Minibinder design against phosphopantetheine adenylyltransferase

The target is phosphopantetheine adenylyltransferase from a Planctomycetota bacterium.

Target sequence: MREESRAVYPGSFDPVTRGHLEVIERARELFDVLHIAVASNPDKSCLFTSEERLELLRSETADLGGSGVLEFSAFEGLTASFASELGARWILRGLRSAADTAYELPMALSNRRCAQSGIDTVFLPAGAETSFISSSLVREIAAGGGRLEAFVTPRVEEALRGKFPS

Starting binder: MEEEILEAIEELLEQFDEELESGDPDDEFVFKISGDGTVAYFIVPGNKESLRKLRDMVESAREKLEEELQ

Modelled complex:
């Protein structure tokens, strides 16, 4: 019997975007368990609380396709340490731009920064329709009262409007 | 060490080019790239448009890394 494959998908998810949901849907076909891990660093200012981010992730993935089991939690500190605690052998990363790739590839290949307990990186490149989406762009558009339907789901858009009343 | 990362990226790009010249895949393209004690995988939808996009993105990243290391 093959051991259950477990991957960690870390991020701030502040908020979750259609780009994140695309990655999650694809990853659910690749791993038996996908652990979506919300980074909860006390020194970082986020628009949504960790609890709010987890709640949005649960609601947005409830009807999402794919066979892999989804797990959710918040974590602090190094992703590789957290993945090791979970018994995960993979850290999942999305790639959407050359700038992201120029940062992520050296990090994934550097033994000093990423290699811990035999945990490897899996990159899932973004599709053309989602490659321009980032949570920071989404927050900027929301703050300016712009349209968000191409970037987030209606539930996430409603949550964003609650953060920027008027 | 940075030269080794750039060499690994160039080998990855060669793998992309070989697959783009080969027949169509059935499911997904899977690529493996290795560092000293580390492994990374790329899992790409099994169509050449997606692979070309990844290839171009990685090529642009290699160029950025070369400029930053010079």
């Amino acid at each position: 019997m093959r051991e259950e494959s477990r991957a960690v998908y870390p991020g701030s998810f502040d908020p979750v975007t259609r780009g994140h949901l695309e990655v999650i849907e694809r990853a659910r076909e690749l791993f038996d368990v996908l652990h979506i891990a919300v980074a909860s660093n006390p020194d970082k200012s986020c628009l949504f609380t960790s609890e709010e981010r987890l709640e949005l992730l649960r609601s947005e993935t409830a009807d999402l396709g794919g066979s892999g089991v989804l797990e959710f939690s918040a974590f602090e500190g190094l992703t590789a340490s957290f993945a090791s605690e979970l018994g995960a052998r993979w850290i999942l990363r999305g790639l959407r731009s050359a700038a992201d790739t120029a940062y992520e590839l050296p990090m994934a290949l550097s033994n000093r920064r990423c290699a811990q307990s035999g945990i490897d990186t899996v990159f899932l490149p973004a599709g053309a329709e989602t490659s321009f989406i980032s949570s920071s762009l989404v927050r900027e558009i929301a703050a300016g009262g712009g349209r968000l339907e191409a970037f987030v789901t209606p539930r996430v858009e409603e949550a964003l409007r609650g953060k920027f009343p008027s | 060490m940075e030269e080794e990362i750039l060499e690994a990226i160039e080998e990855l790009l060669e793998q992309f080019d070989e697959e783009l010249e080969s027949g169509d895949p059935d499911d997904e393209f899977v690529f493996k790239i290795s560092g000293d004690g580390t492994v990374a995988y790329f899992i790409v939808p099994g169509n050449k448009e997606s692979l070309r996009k990844l290839r171009d993105m990685v090529e642009s990243a290699r160029e950025k890394l070369e400029e930053e290391l010079q």

Every structure here, and every gain, loss or tie in binding, is a computed estimate rather than a measurement.

Round 1. Given p.Ile43Phe, the model would expect weaker binding. On the binder's second strand, Ile43 packs against target Leu30, Val122 and Leu124 and makes backbone hydrogen bonds to Arg26 and Phe123. Phenylalanine keeps all of this, but contacts shift elsewhere, with the binder's second helix losing some. The ring may fit this patch less comfortably than a branched aliphatic chain.

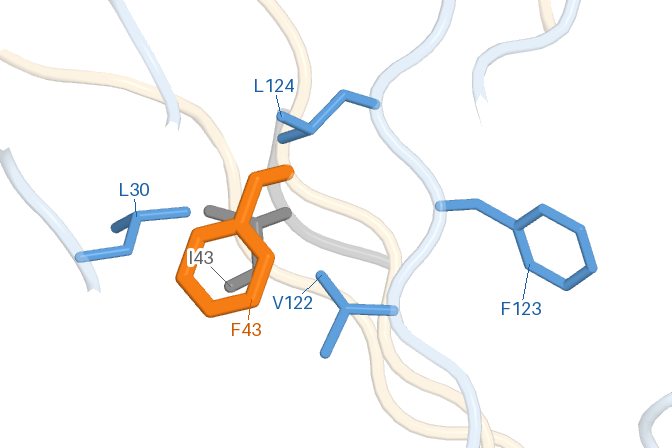
The p.Ile43Phe site with target Leu30, Val122, Phe123 and Leu124; in close-ups, the old side chain is gray, the new one orange and target residues blue. Throughout, dashed lines are the polar contacts of just the one model drawn; the text goes by what most predictions agree on, which may be fewer bonds.

Round 2. For p.Ser60Trp, the prediction is that binding stays about flat. Ser60, on the binder's second helix, only grazes target Ala98, whereas tryptophan covers Ala98, Ala99 and Ala102. Binder Lys64 loses Ala102, so the ring may partly trade one contact for another. We keep serine.

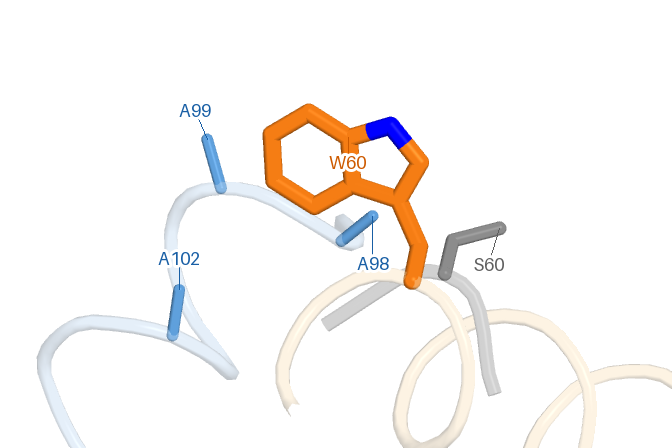
The p.Ser60Trp site with target Ala98, Ala99 and Ala102.

Round 3. Engineered into the running best, p.Ala61Glu is predicted to loosen binding. Ala61, one position along, sits against target Thr101 and Ala102. Glutamate retains only Ala102, and binder Met57, Lys64 and Leu65 each give up contact. A long, charged side chain probably keeps the helices from settling together.

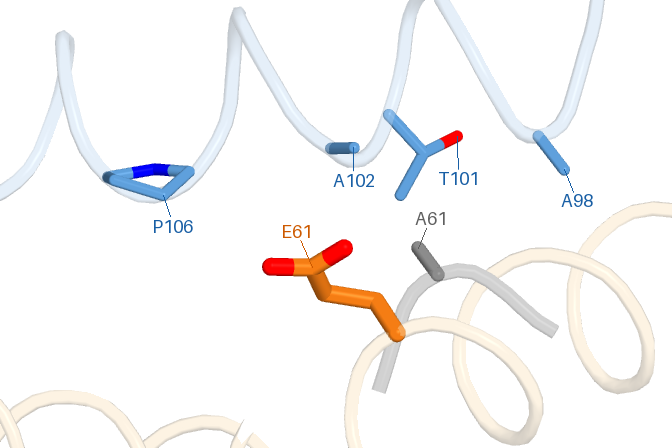
The p.Ala61Glu site with target Ala98, Thr101, Ala102 and Pro106.

Round 4. With p.Val44Phe, the model expects much weaker binding. Val44, on the binder's second strand, rests on target Pro125. The mutant yields no reliable bound structure, so there are no new contacts to read. My guess is that the ring lacks room.

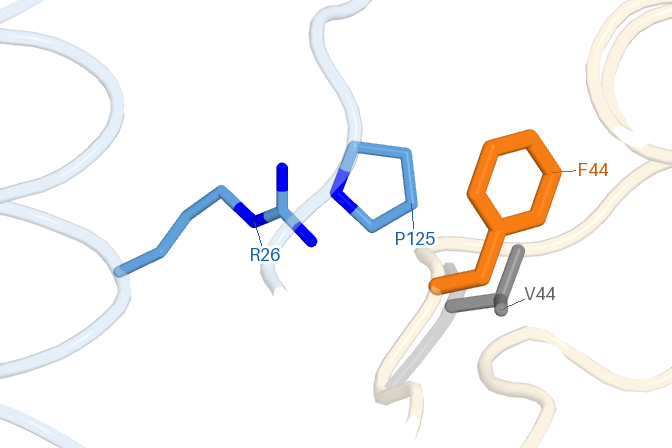
The p.Val44Phe site with target Arg26 and Pro125.

Round 5. The call for p.Gly35Leu is that predicted binding goes up. Gly35, on the binder's first strand, scarcely reaches target Leu109. Leucine packs against it, and binder Ile33 picks up target Leu105, although binder Lys53 loses Ala128. Covering more of this hydrophobic helix face plausibly explains the gain, and the mutant becomes the running best.

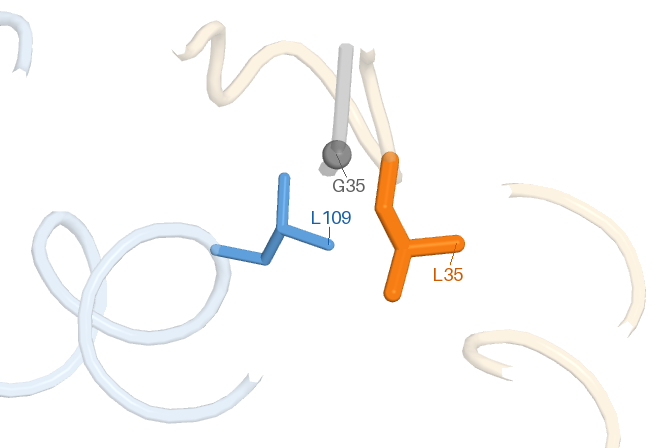
The p.Gly35Leu site with target Leu109.

Round 6. Introduced together, p.Thr38Gln/p.Ala40Met are predicted to loosen binding sharply. Both lie on the binder's second strand. Thr38 packs against target Leu109, while glutamine merely brushes Ala108, Leu109 and Ile119. Methionine extends Ala40's contact with target Phe123 to Leu105, Ala108 and Leu109, but binder Ile33 loses Leu105. Crowding is plausible, though we cannot blame either mutation alone.

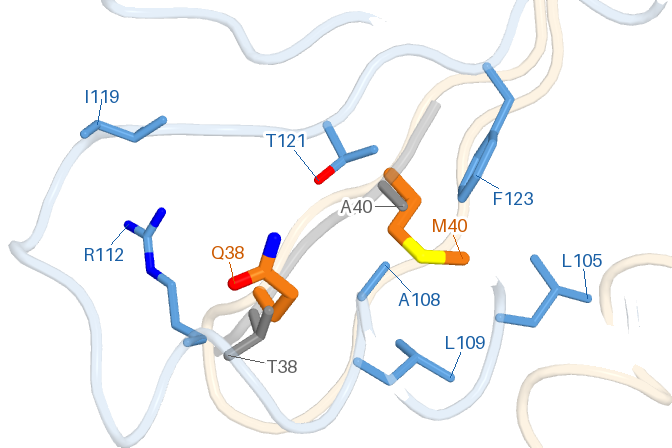
The p.Thr38Gln/p.Ala40Met sites with nearby target residues, including Leu105, Ala108, Leu109 and Phe123.

Round 7. Given p.Ile9Leu, the model would expect diminished binding. Either isomer, on the binder's first helix, packs against target Leu105. Some contacts appear elsewhere, but binder Ile33 loses Leu105 and Lys64 loses target Ala98. The altered branching may disturb neighboring side chains.

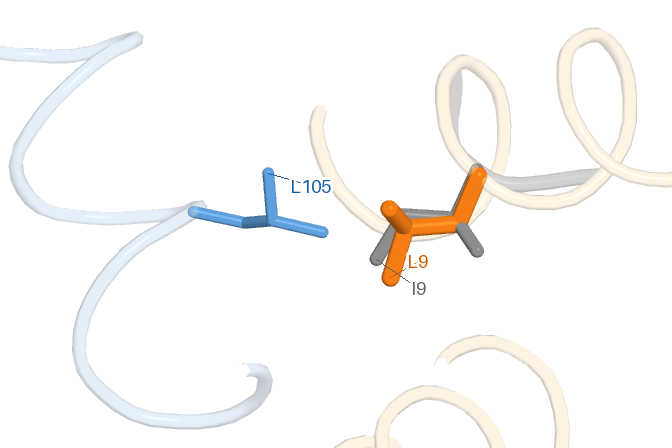
The p.Ile9Leu site with target Leu105.

Round 8. For p.Gly37Gln, predicted binding is essentially level. Neither residue makes lasting contact with the target from this binder loop, so the added amide apparently has nothing to work with. Glycine stays.

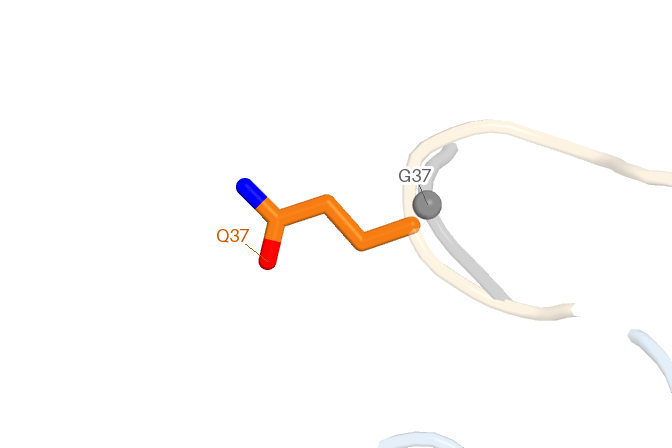
The p.Gly37Gln site, with no target residue close enough to draw.

Round 9. Built into the running best, p.Met1His is predicted to tighten binding. Neither methionine nor histidine at the binder's N-terminus touches the target consistently, so the contacts do not explain the gain. His1 is carried forward.

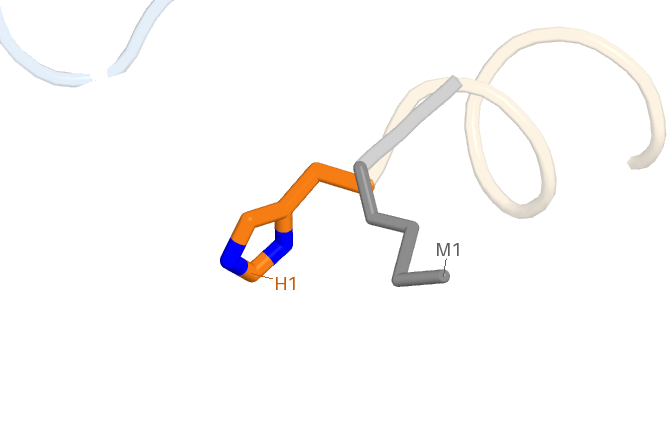
The p.Met1His site, with no target residue near enough to show.

Round 10. With p.Ile5Met/p.Ser50Pro, the model expects weaker binding. On the binder's first helix, methionine keeps Ile5's contact with target Pro106 and adds Leu109. Position 50, on the second helix, has no stable target contact either way, but further along, binder Ala61 and Lys64 lose target Ala98 and Ala99, respectively. Proline might perturb that helix, though the pair leaves the cause open.

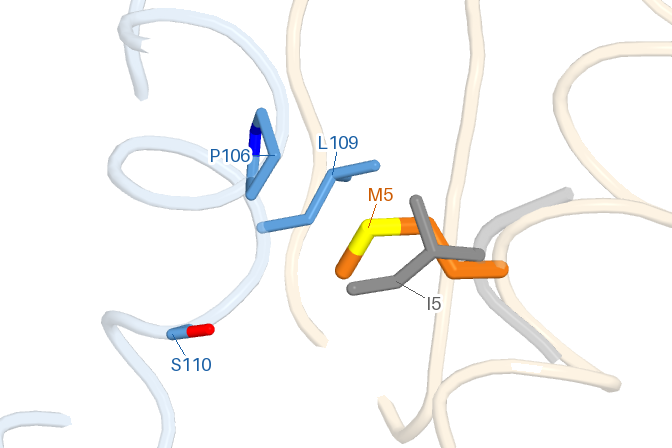
The p.Ile5Met site with target Pro106, Leu109 and Ser110.

Round 11. The call for p.Leu65Ile is that predicted binding holds about steady. Both residues pack against target Ala102 and Pro106 from the binder's second helix, suggesting that either aliphatic shape serves. We retain leucine.

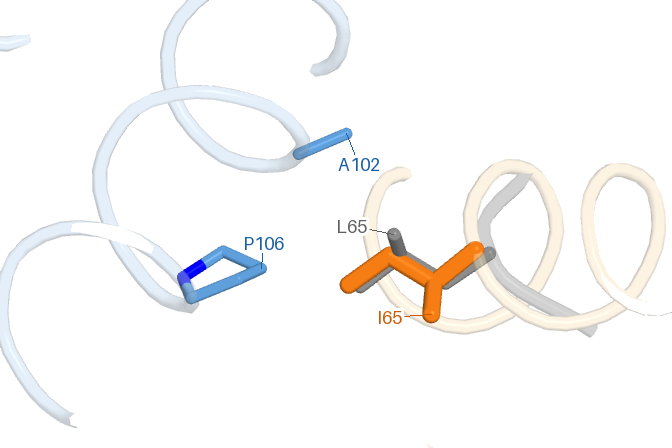
The p.Leu65Ile site with target Ala102 and Pro106.

Round 12. Placed in the running best, p.Lys64Ala is predicted to roughly preserve binding. Lys64, on the same binder helix, lies across target Ala98, Ala99 and Ala102, and alanine gives all of that up. These contacts seem to be worth little, perhaps because lysine is flexible and they offer its charge no partner. Lys64 nevertheless stays.

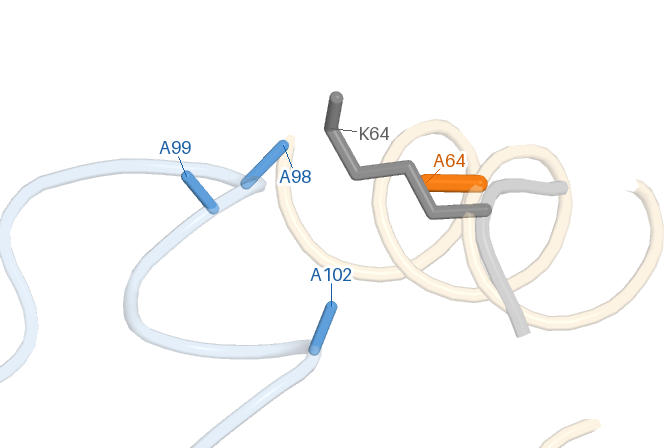
The p.Lys64Ala site with target Ala98, Ala99 and Ala102.

Round 13. Given p.Leu35Gly, the model would expect greatly diminished binding. This reverses round 5: binder position 35 again only skims target Leu109, and binder Ile33 loses Leu105. Seeing the effect in both directions strengthens the case for hydrophobic packing here, so Leu35 remains.

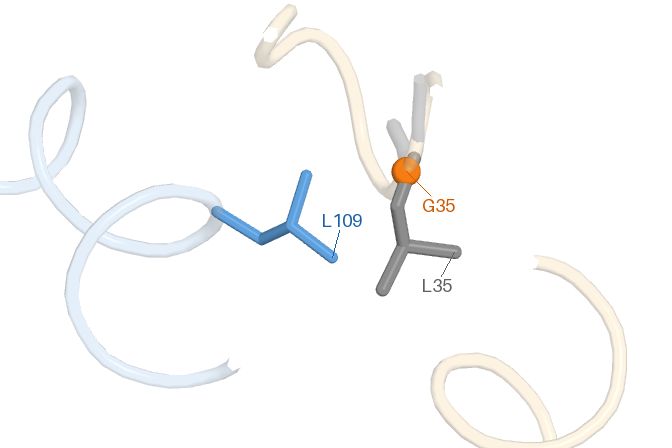
The p.Leu35Gly site with target Leu109.

Round 14. For p.Ile33Leu/p.Met57Val, predicted binding is down. Leucine preserves Ile33's contacts with target Leu105 and Leu109. On the binder's second helix, Met57 reaches target Leu95, Arg96 and Ser97, whereas the shorter valine touches Ser97 and Thr101. A new salt bridge from binder Glu28 to target Arg26 does not rescue the pair. I suspect the lost reach to Leu95, but neither mutation is tested alone.

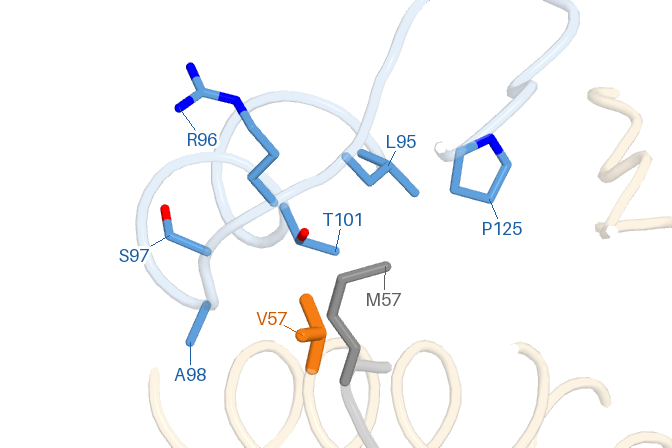
The p.Met57Val site with nearby target residues, including Leu95, Arg96, Ser97 and Thr101.

Round 15. Engineered into the running best, p.Ser50His/p.Leu54Tyr is predicted to loosen binding substantially. Both sit on the binder's second helix. Where serine had no regular partner, histidine packs on target Ala128 and hydrogen-bonds to its backbone, while tyrosine keeps Leu54's contact with Pro125. Polar contacts also appear with target Arg26 and Arg113, but binder Ile33 loses Leu105 and Lys64 loses Ala99. The combined bulk may shift how the binder sits.

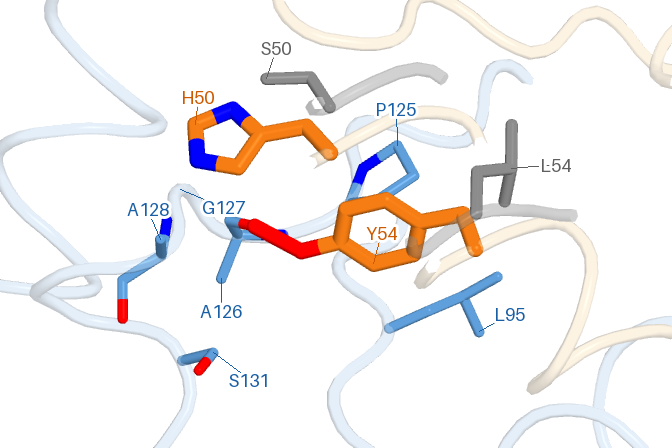
The p.Ser50His/p.Leu54Tyr sites with nearby target residues, including Leu95, Pro125 and Ala128.

Round 16. With p.Gly37Glu/p.Lys53Arg, the model expects improved binding. Glutamate gives the binder loop a faint touch on target Ala115, which glycine lacked, and arginine packs on target Ala128 as lysine did. Binder Val39 gains target Asp120, while Met57 loses Arg96. These modest shifts neither clearly explain the gain nor tell us which mutation supplies it. Both join the running best.

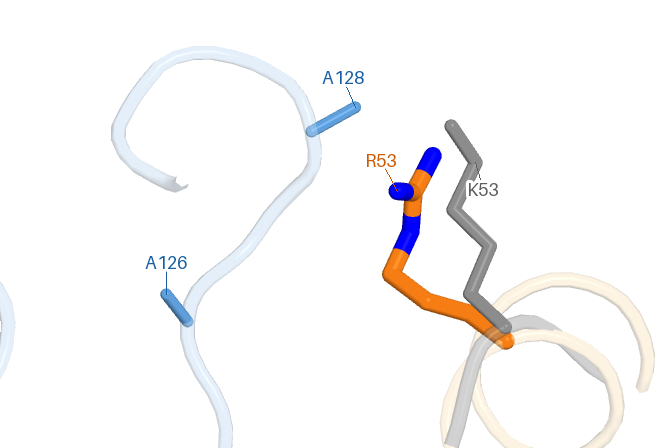
The p.Lys53Arg site with target Ala126 and Ala128.

Round 17. The call for p.Ile9Val/p.Ser60Glu is little change in predicted binding. At binder position 9, valine largely withdraws from target Leu105, while glutamate at 60 turns serine's glancing contact with target Ala98 into packing. The effects may cancel, or both may be small. Neither mutation is kept.

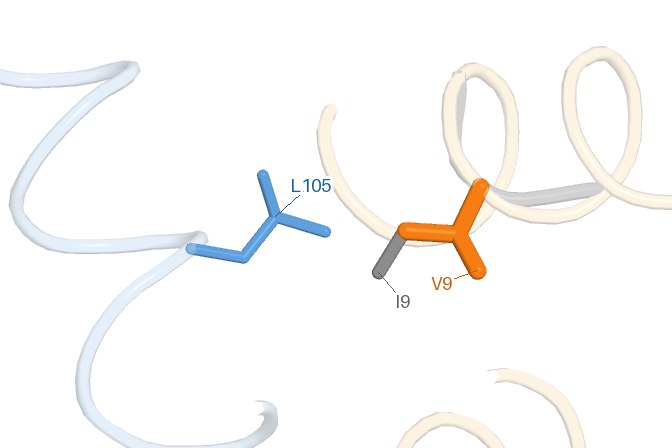
The p.Ile9Val site with target Leu105.

Round 18. Introduced into the running best, p.Ala40Asn is predicted to weaken binding severely. Binder Ala40 packs against target Thr121 and Phe123. Asparagine swaps Thr121 for Ala108, and the surrounding packing rearranges, with binder Ile33 losing Leu105 and Met57 losing Leu95. An amide is probably costly to bury here, and the poor result with methionine in round 6, though confounded, also fits a shortage of space.

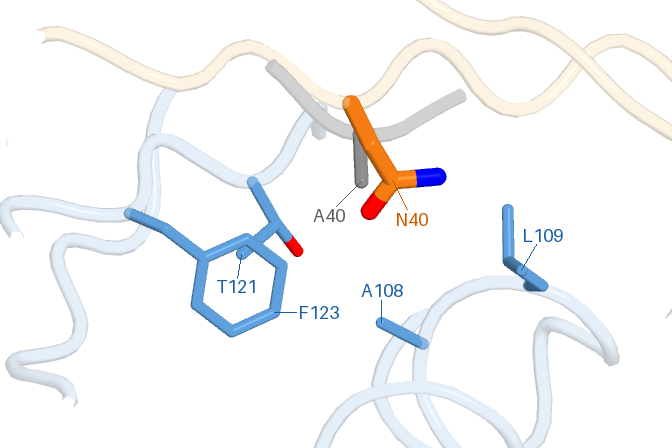
The p.Ala40Asn site with target Ala108, Leu109, Thr121 and Phe123.

The overall best is the round 16 design, carrying p.Met1His/p.Gly35Leu/p.Gly37Glu/p.Lys53Arg. It is predicted to bind far better than the starting design, and its interface is modelled with confidence.

Final binder: HEEEILEAIEELLEQFDEELESGDPDDEFVFKISLDETVAYFIVPGNKESLRRLRDMVESAREKLEEELQ

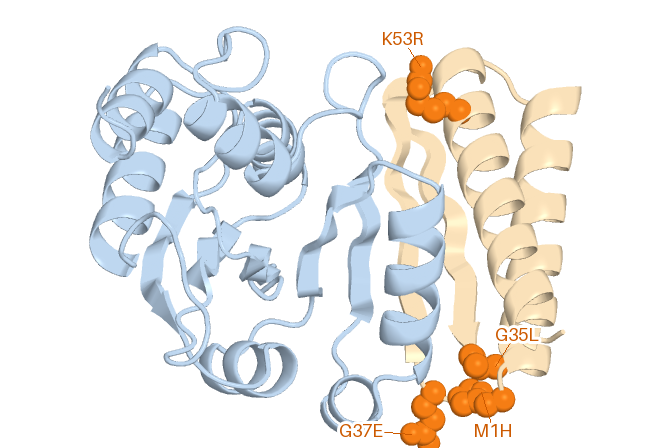
The final complex, with the target pale blue, the binder pale orange and side chains that differ from the start shown as orange spheres.

For this target, the predictions favor strand pairing flanked by well-fitted hydrophobic packing. Binder Val39, Tyr41 and Ile43 make backbone hydrogen bonds with target Thr121 and Phe123, while Phe42 packs against Leu95, Leu105 and Phe123. Along that binder strand, the preference is for alanine at 40 and branched aliphatic residues at 43 and 44. On the target helix, Leu105 and Leu109 are best covered by the binder's Ile9, Ile33 and, most clearly, Leu35.

On the binder's second helix, the predictions favor a small residue at 61 and accept leucine or isoleucine at 65, while 60 and 64 are tolerant. Thr38, Leu54 and Met57 are worth keeping, and Glu37 and Arg53 worth adding, though the evidence comes only from paired mutations. His1 is favored without a structural explanation. The changes to avoid are phenylalanine at 43 or 44, larger polar or charged side chains at 40 or 61, leucine at 9 and glycine at 35. Extra contacts alone are a poor guide, since several mutants add them and are still predicted to bind less well.